A binder at this site on holo-ACP synthase from Neisseriaceae had to cover nonpolar side chains, accommodate charged neighbours and satisfy the hydrogen-bonding groups of an exposed stretch of backbone, all within a small area. The binder was a nanobody of 117 residues, numbered sequentially along its chain rather than by an antibody scheme. All structures and binding effects described here were computed from modelled interfaces, and none was measured.

Target sequence: MIYGIGTDLVRIDRIAKMCKSYGGNAVAKKILSRVEALEWPSATNPVTFLAKRFAAKEAFAKAVHTGLRSPVTLRHIGIGHNALGRPEFILEKPLAQWIEEKNIGSIHLSLSDEDNHIIAFVVAEYAK

Starting nanobody: EVQLVESGGGLVQPGGSLRLSCVGSGRLDSSYTNGWYRQAPGQEPEFLARIDTGGNTNYADSVKGRFTISRDLAKSTVYLQMDYLKPEDTAVYYCNAIYYRLRYVAWGQGTQVTVSS

Structure prediction before any mutation:
């Protein structure tokens, strides 16, 4: 059963402008979880790396009905990839505990990009 | 919930060796990835080594050939063997575990390693 759905559309040049104004590392520090920060120095396309994660985290926050409010924060929502290269959420402990308390089960992520835009789509299910 | 505790840090002379341990406890998924990371004062965190669910290892270039990650699944323990230590290896060393089925990451509190004459 669906707990919630979230979608977010992010312009890549918006992230590019932030990186130009504040520095890429400063923007990364604001957007990325601890797990993602370790991947960040080796990102092939740094601006797109940040934009995809920002879009995914906004969509997550909408899917769980809170927006970005503690414990649903940019720092607590991480994105990793499974063996097949598919993006998956990896949550910090405070958020993982909150998800369990809300009776939320599986949380699915799909990303697509074209030209200057990234769309993230998140589906959260109730726990079985 | 999973708890991770690092141990085995300390003071060592250049060229020496240390073996770090990271013991996990609590509710554990059978499928997880372990990693070792370090952070020196005023520096960004640095990836060192990872062992995935299938036992495949990956190392940062800065430590390849000197550091070895291994794991004892029966003891829920991951190890980092550090050989030929240099002063620039001085840092706080952290372990983590990524539990894909549980969709979260657990971090240890860190253990200090100091390489000095």
């Amino acid at each position: 059963m669906i707990y919630g759905i979230g979608t977010d559309l992010v312009r890549i040049d918006r992230i590019a402008k932030m990186c130009k104004s504040y520095g890429g590392n400063a923007v990364a520090k604001k957007i990325l979880s601890r797990v993602e920060a370790l991947e960040w120095p080796s990102a092939t396309n740094p601006v797109t790396f940040l934009a995809k994660r920002f879009a995914a985290k906004e969509a997550f926050a909408k899917a769980v009905h809170t927006g970005l409010r503690s414990p649903v924060t940019l720092r607590h929502i991480g994105i990793g990839h499974n063996a097949l290269g598919r993006p998956e959420f990896i949550l910090e402990k405070p958020l993982a505990q909150w998800i369990e308390e809300k009776n939320i089960g599986s949380i699915h992520l799909s990303l697509s990009d074209e030209d200057n835009h990234i769309i993230a789509f998140v589906v959260a299910e109730y726990a079985k | 919930e999973v708890q991770l505790v690092e141990s085995g840090g300390g003071l060592v002379q250049p060229g020496g060796s240390l073996r770090l341990s990271c013991v996990g406890s609590g509710r554990l998924d059978s499928s997880y990835t372990n990693g070792w990371y370090r952070q020196a004062p005023g520096q960004e965190p640095e990836f060192l080594a990872r062992i995935d669910t299938g036992g495949n290892t990956n190392y940062a270039d800065s430590v390849k050939g000197r550091f070895t990650i291994s794991r004892d699944l029966a003891k829920s323990t991951v190890y980092l063997q550090m050989d030929y230590l240099k002063p620039e290896d001085t840092a706080v060393y952290y372990c983590n575990a990524i539990y894909y089925r549980l969709r979260y990451v657990a971090w240890g509190q860190g253990t200090q390693v100091t390489v000095s004459s």

In the starting model, the nanobody's CDR3 lay along the target strand running from E88 to L91. Its framework residues Y37 and W107 rested on the helix bearing target R34, V35 and L38. Each mutant was made from the best design so far, called the baseline, and compared with it.

## Mutant 1: R103V

Binder R103, in CDR3, formed a salt bridge with target E88 and a backbone hydrogen bond with target L91. Following R103V, the complex showed impaired predicted binding, and the substitution was discarded. The mutant had no reliable pose. Valine is short, branched and nonpolar, so it probably could not replace the polar contacts open to a longer side chain.

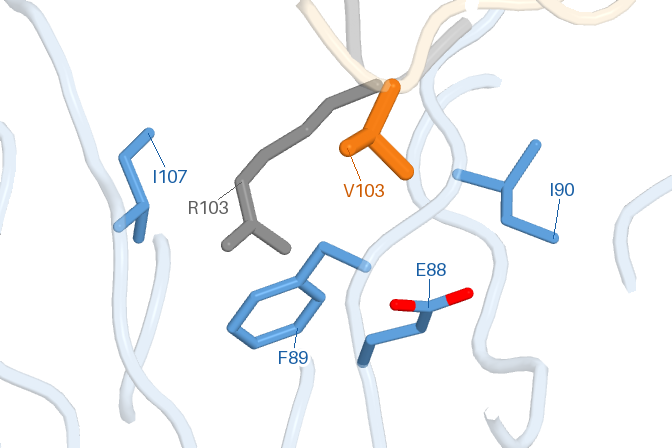
R103V is shown near target E88, F89, I90 and I107, with the old side chain gray, the new one orange and the target's residues blue. The close-ups each come from a single predicted structure, whose polar contacts are dashed; the description keeps to bonds found in a majority of the models.

## Mutant 2: Y104P

The next CDR3 residue, Y104, lay against target L91 and A96. With Y104P, the nanobody was predicted to grip the target worse, and the baseline stood. The model did not settle on a dependable arrangement. Proline restricts the backbone and may have distorted a segment in which both neighbours, binder R103 and V105, hydrogen-bonded to target L91.

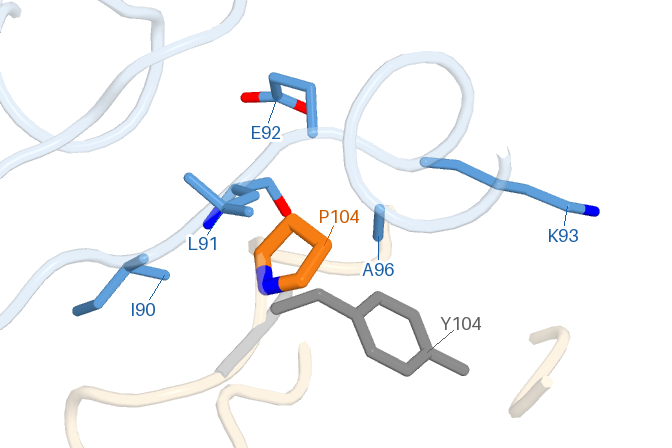
Y104P is laid onto the earlier design's pose, beside target I90, L91, E92, K93 and A96.

## Mutant 3: G54R/Y100H

Binder G54, in CDR2, had no consistent contact with the target, and Y100, in CDR3, only grazed target E88 and I90. Introduced together, G54R/Y100H gave a large improvement in predicted binding and became the baseline.

H100 packed against target E88 and hydrogen-bonded to it, while R54 just reached target A83. Binder R103 gave up its salt bridge with E88, instead hydrogen-bonding to the backbone of target G105 and packing against target I107. Binder Y104 gained contact with target K93. A compact ring able to donate a hydrogen bond plausibly suited the E88 carboxylate, but this mutant could not apportion the gain between its substitutions.

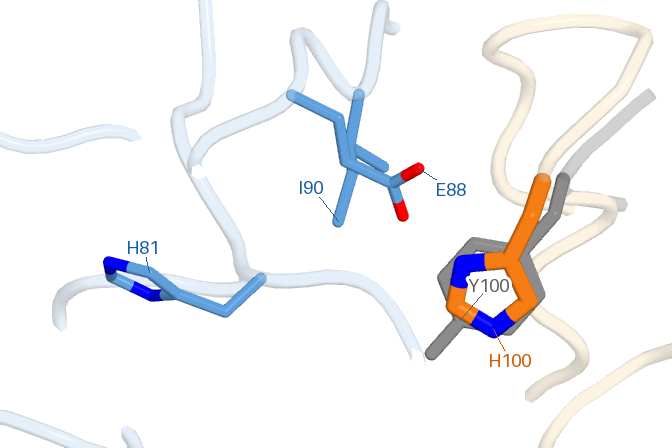
Y100H is shown with target H81, E88 and I90.

## Mutant 4: I98W

Binder I98, in CDR3, rested on the side chain of target I90. I98W caused predicted binding to deteriorate sharply from the baseline and was not kept. The tryptophan spread across target G80, H81, E88 and I90, while binder R54 packed against target A83 and binder R103 against target L91. The added contacts did not explain the loss. The bulky ring may have crowded the region where binder H100 met E88.

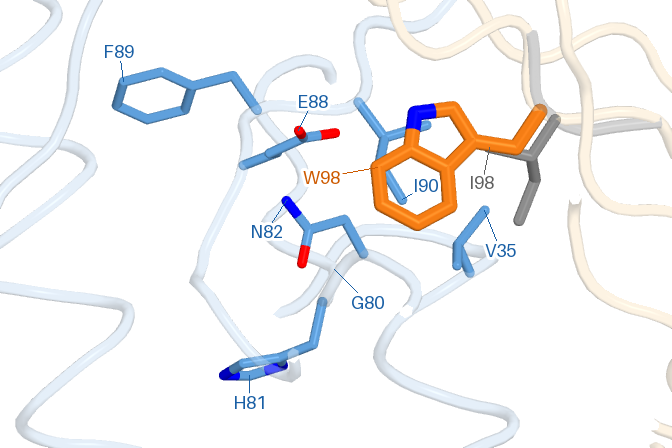
I98W is shown among target V35, G80, H81, E88 and I90.

## Mutant 5: H100F

Binder H100 lay against target E88 and formed a hydrogen bond with it. With H100F in place, the target was predicted to be engaged far worse than by the baseline, so histidine stayed. The phenylalanine contacted target H81 and N82 instead of E88. Because it preserved an aromatic ring but offered no hydrogen-bonding group, the result suggested that the polar interaction with E88 mattered.

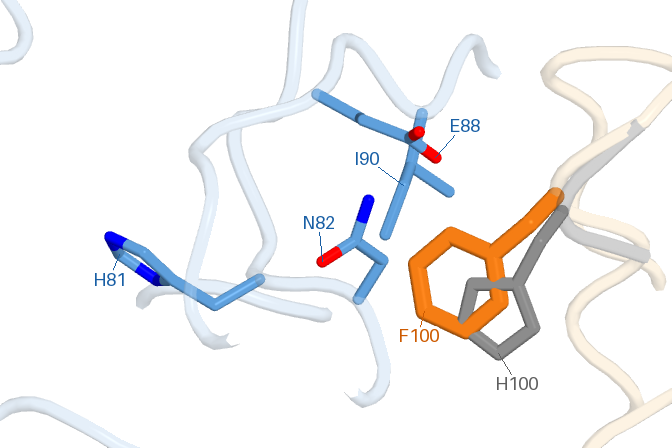
H100F is shown with target H81, N82, E88 and I90.

## Mutant 6: I98Q

The isoleucine at binder position 98 made a nonpolar contact with target I90. As a result of I98Q, much predicted affinity was lost, and the mutant was dropped. Its placement on the target was uncertain. An amide facing I90 would probably shed water without finding a hydrogen-bonding partner in return.

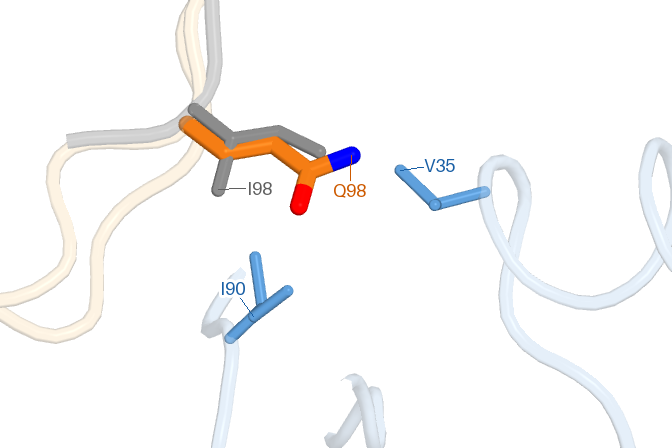
I98Q is shown next to target V35 and I90.

## Mutant 7: I98V

This substitution shortened binder I98, the partner of target I90, by one carbon. Following I98V, the complex showed weaker predicted binding, and isoleucine was retained. Valine still packed against I90, so the contact partner had not changed. The smaller side chain probably filled the space less completely.

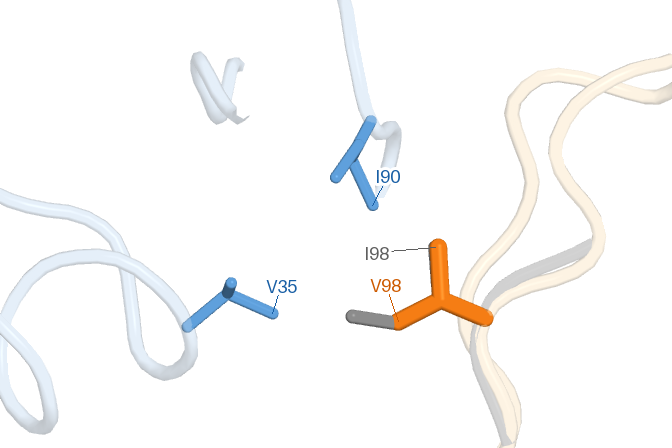
I98V is shown next to target V35 and I90.

## Mutant 8: Y104P

Proline was tested again, now on the G54R/Y100H baseline, where binder Y104 touched target K93 and A96. With Y104P, the nanobody was predicted to hold the target much less well, and the substitution was rejected. Again no trustworthy pose emerged. Similar behaviour in both backgrounds supported the inference that this segment needed a backbone geometry that proline could not provide.

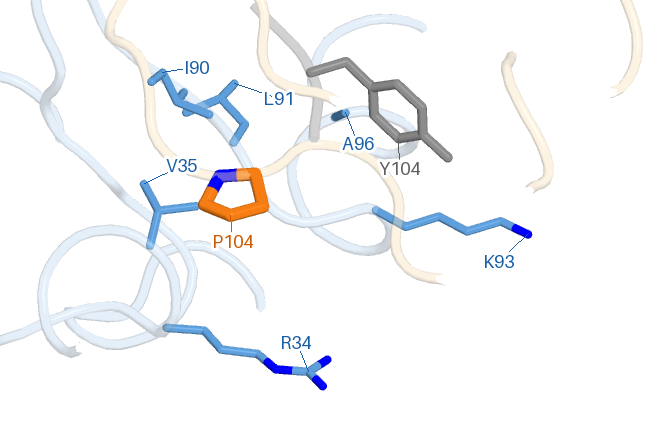
Y104P is overlaid on the earlier design's pose, with target V35, I90, L91, K93 and A96 nearby.

## Mutant 9: I98L/Y104D

Binder I98 contacted target I90, and binder Y104 contacted target K93 and A96. Introduced as a pair, I98L/Y104D was a major setback for predicted binding and was not carried forward. The complex could not be modelled with confidence. Leucine changed the branching of a nonpolar side chain, whereas aspartate put a short, charged group near A96. Either could have contributed, and the nearby positive charge of K93 was apparently not enough to compensate.

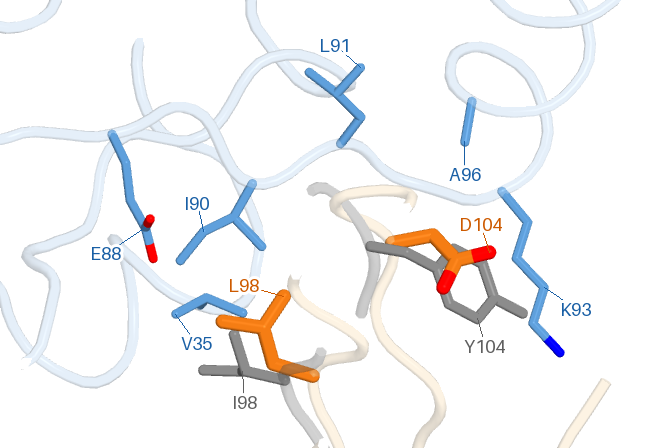
I98L/Y104D is shown with target V35, I90, L91, K93 and A96.

## Mutant 10: V105Q

Binder V105, in CDR3, sat against target V35, I90 and E92, and its backbone hydrogen-bonded to that of target L91. V105Q sent predicted binding far below the baseline, which was left unchanged. No well-defined pose was obtained. Valine favors an extended backbone and fitted between nonpolar groups here, whereas glutamine was probably too long and too polar for the space.

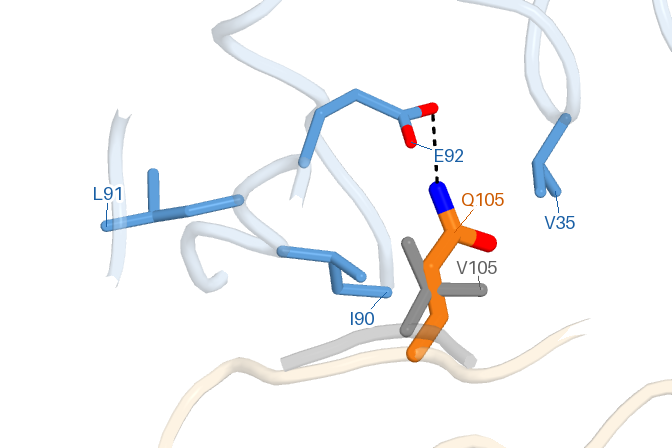
V105Q is shown with target V35, I90, L91 and E92.

## Mutant 11: R103K

In the baseline, binder R103 hydrogen-bonded to the backbones of target L91 and G105 and packed against target I107. With R103K in place, modelled engagement of the target was much poorer, and the mutant was set aside. Lysine kept the L91 bond and formed a salt bridge with target E88, but lost the contacts with target G105 and I107. Positive charge alone was thus insufficient, and reaching that neighbouring strand appeared to be worth more than pairing with E88.

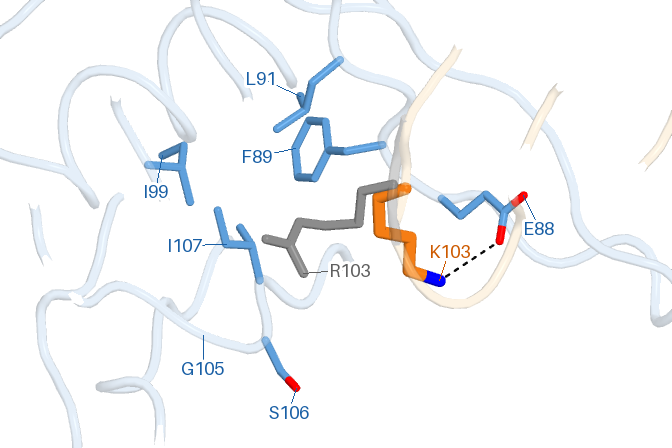
R103K is shown with target E88, L91, G105, S106 and I107.

## Mutant 12: Y104Q

The ring of binder Y104 lay on the helix carrying target K93 and A96. As a result of Y104Q, predicted affinity was gained, and the mutant became the baseline. Glutamine kept the contact with A96 but not with K93. Binder W107 gained packing against target E92, while binder E1 lost its salt bridge with target K93.

An aromatic ring was evidently unnecessary here. A slimmer, neutral side chain may have let the nanobody settle more favorably, although the contacts did not fully account for the gain.

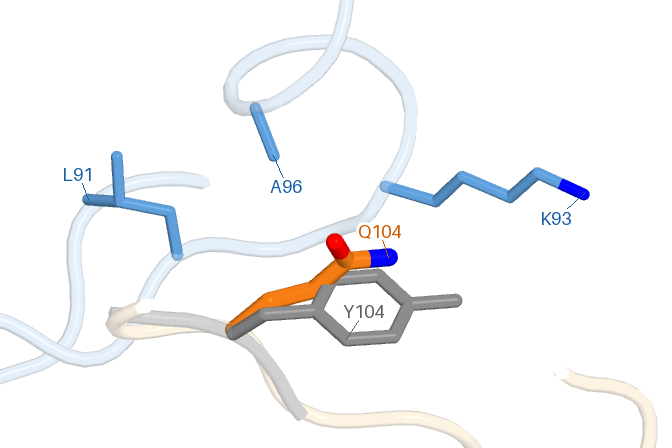
Y104Q is shown with target L91, K93 and A96.

## Mutant 13: R103Q

Binder R103 linked the backbone of target L91 to the strand containing target G105 and I107. Following R103Q, the complex showed improved predicted binding, and the substitution was carried forward into a new baseline. Glutamine preserved the L91 bond and the packing against target I107, and it hydrogen-bonded to the backbone of I107 in place of G105. Binder H100 also packed against target E88.

A neutral amide can pair with backbone groups without the cost of burying a charge. This reading also fitted valine, which had no polar group to offer, and lysine, which had turned toward E88.

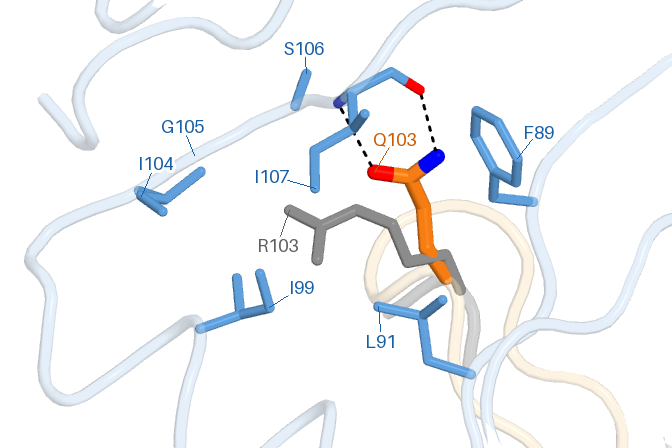
R103Q is shown with target F89, L91, G105, S106 and I107.

## Mutant 14: Q103R/V105L

Binder Q103 contacted target L91 and I107, while binder V105 contacted target V35, I90, L91 and E92. With Q103R/V105L, the nanobody was predicted to grip the target far worse, and neither substitution was kept. The pose was too uncertain for contacts to be assigned. Restoring arginine undid an earlier gain, but arginine had previously been compatible with a defined pose. Leucine may therefore have overfilled the space around valine, although it was not tested alone.

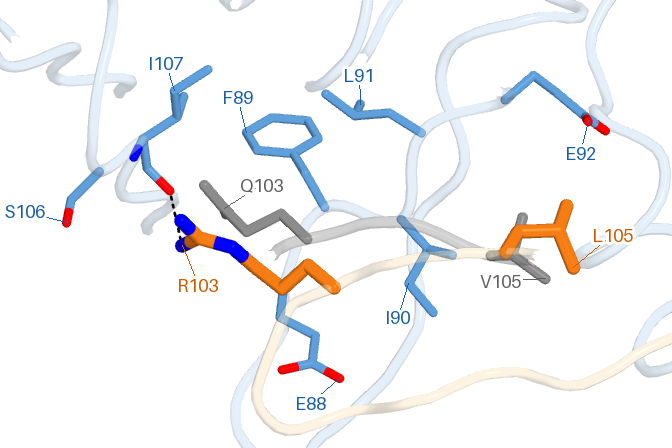
Q103R/V105L is shown with target I90, L91, E92 and I107.

## Mutant 15: R54T/H100F

Binder R54 now packed against target A83, and binder H100 held its hydrogen bond to target E88. Introduced into this baseline, R54T/H100F was a setback for predicted binding and was discarded. Threonine only brushed A83. Phenylalanine lay against target H81, N82, E88 and I90 but made no hydrogen bond. The loss agreed with the earlier result for H100F alone, and the separate effect of R54T remained unresolved.

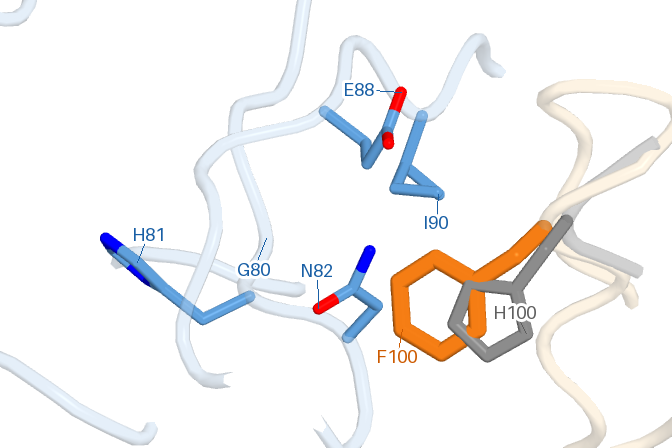
H100F is shown among target G80, H81, N82, E88 and I90.

## Mutant 16: I98T

Binder I98 still rested on target I90. Under I98T, predicted binding fell below the baseline, and the substitution was not adopted. Threonine maintained contact with I90, as valine had. It shares isoleucine's branching near the backbone, but it is smaller and carries a hydroxyl, which probably made it a poorer match for a hydrocarbon surface.

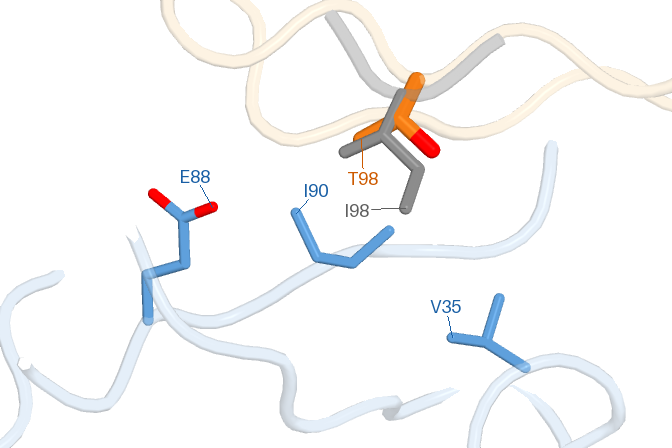
I98T is shown with target V35, E88 and I90.

## Mutant 17: I98L

Here binder I98, in contact with target I90, was exchanged for its isomer. With I98L in place, the target was predicted to be engaged about as well as by the baseline, which was retained. Leucine made only light contact with target V35 and I90. Matching size and nonpolar character seemed sufficient despite the different shape. This also pointed to aspartate as the likelier liability in I98L/Y104D, although that mutant had a different background.

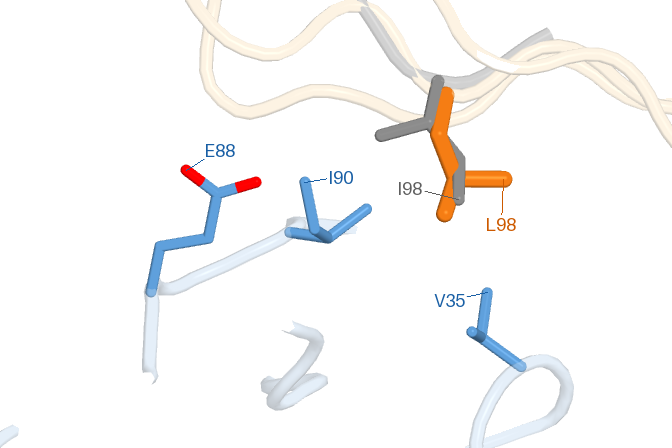
I98L is shown with target V35, E88 and I90.

## Mutant 18: I98L/Q104T

Binder I98 packed against target I90, and binder Q104 against target A96. As a result of I98L/Q104T, predicted affinity was lost, and the baseline stood. Leucine lay against I90, but threonine only skimmed target I90, L91 and A96. Since I98L alone had been neutral on the same baseline, Q104T was the probable cause. Its short, branched side chain may have lacked the reach to cover A96.

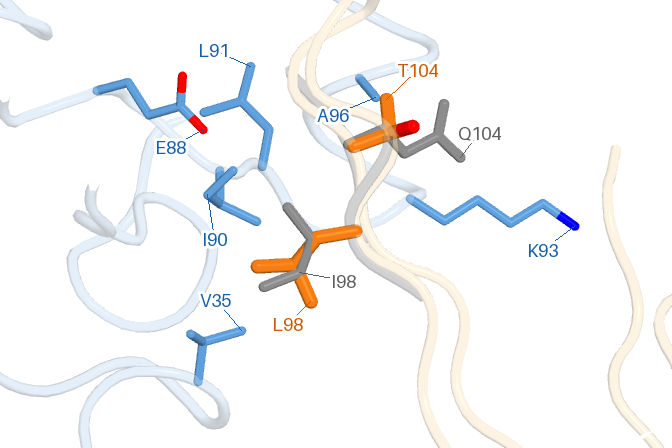
I98L/Q104T is shown with target V35, I90, L91, K93 and A96.

## Final design and site preferences

The best design overall was mutant 13, which carried G54R/Y100H/R103Q/Y104Q. Its interface was modelled with confidence, and its predicted binding was far better than that of the starting nanobody.

Final nanobody: EVQLVESGGGLVQPGGSLRLSCVGSGRLDSSYTNGWYRQAPGQEPEFLARIDTRGNTNYADSVKGRFTISRDLAKSTVYLQMDYLKPEDTAVYYCNAIYHRLQQVAWGQGTQVTVSS

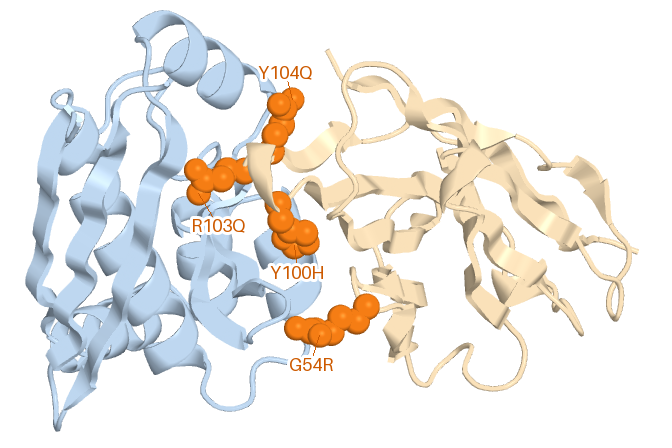
The whole final complex is shown with the target pale blue, the binder pale orange and the side chains that differ from the start as orange spheres.

The predictions favored a CDR3 anchored to target L91 by backbone hydrogen bonds from binder positions 103 and 105. Around target I90, they favored closely sized nonpolar side chains: isoleucine or leucine at binder position 98 and valine at 105. The polar positions did best with histidine at 100, bonded to target E88, glutamine at 103, reaching the backbone of target I107, and glutamine at 104, lying on target A96. Binder Y37 and W107 covered the helix around target L38 but were never varied, and the separate value of binder R54 against target A83 was not established.

The predictions disfavored smaller, polar or much bulkier residues at binder position 98, phenylalanine at 100, valine or lysine at 103, proline at 104 and glutamine at 105. Evidence from paired substitutions also weighed, less firmly, against aspartate or threonine at 104 and leucine at 105. Overall, the models favored a snug nonpolar fit and well-placed hydrogen bonds over extra bulk or additional salt bridges.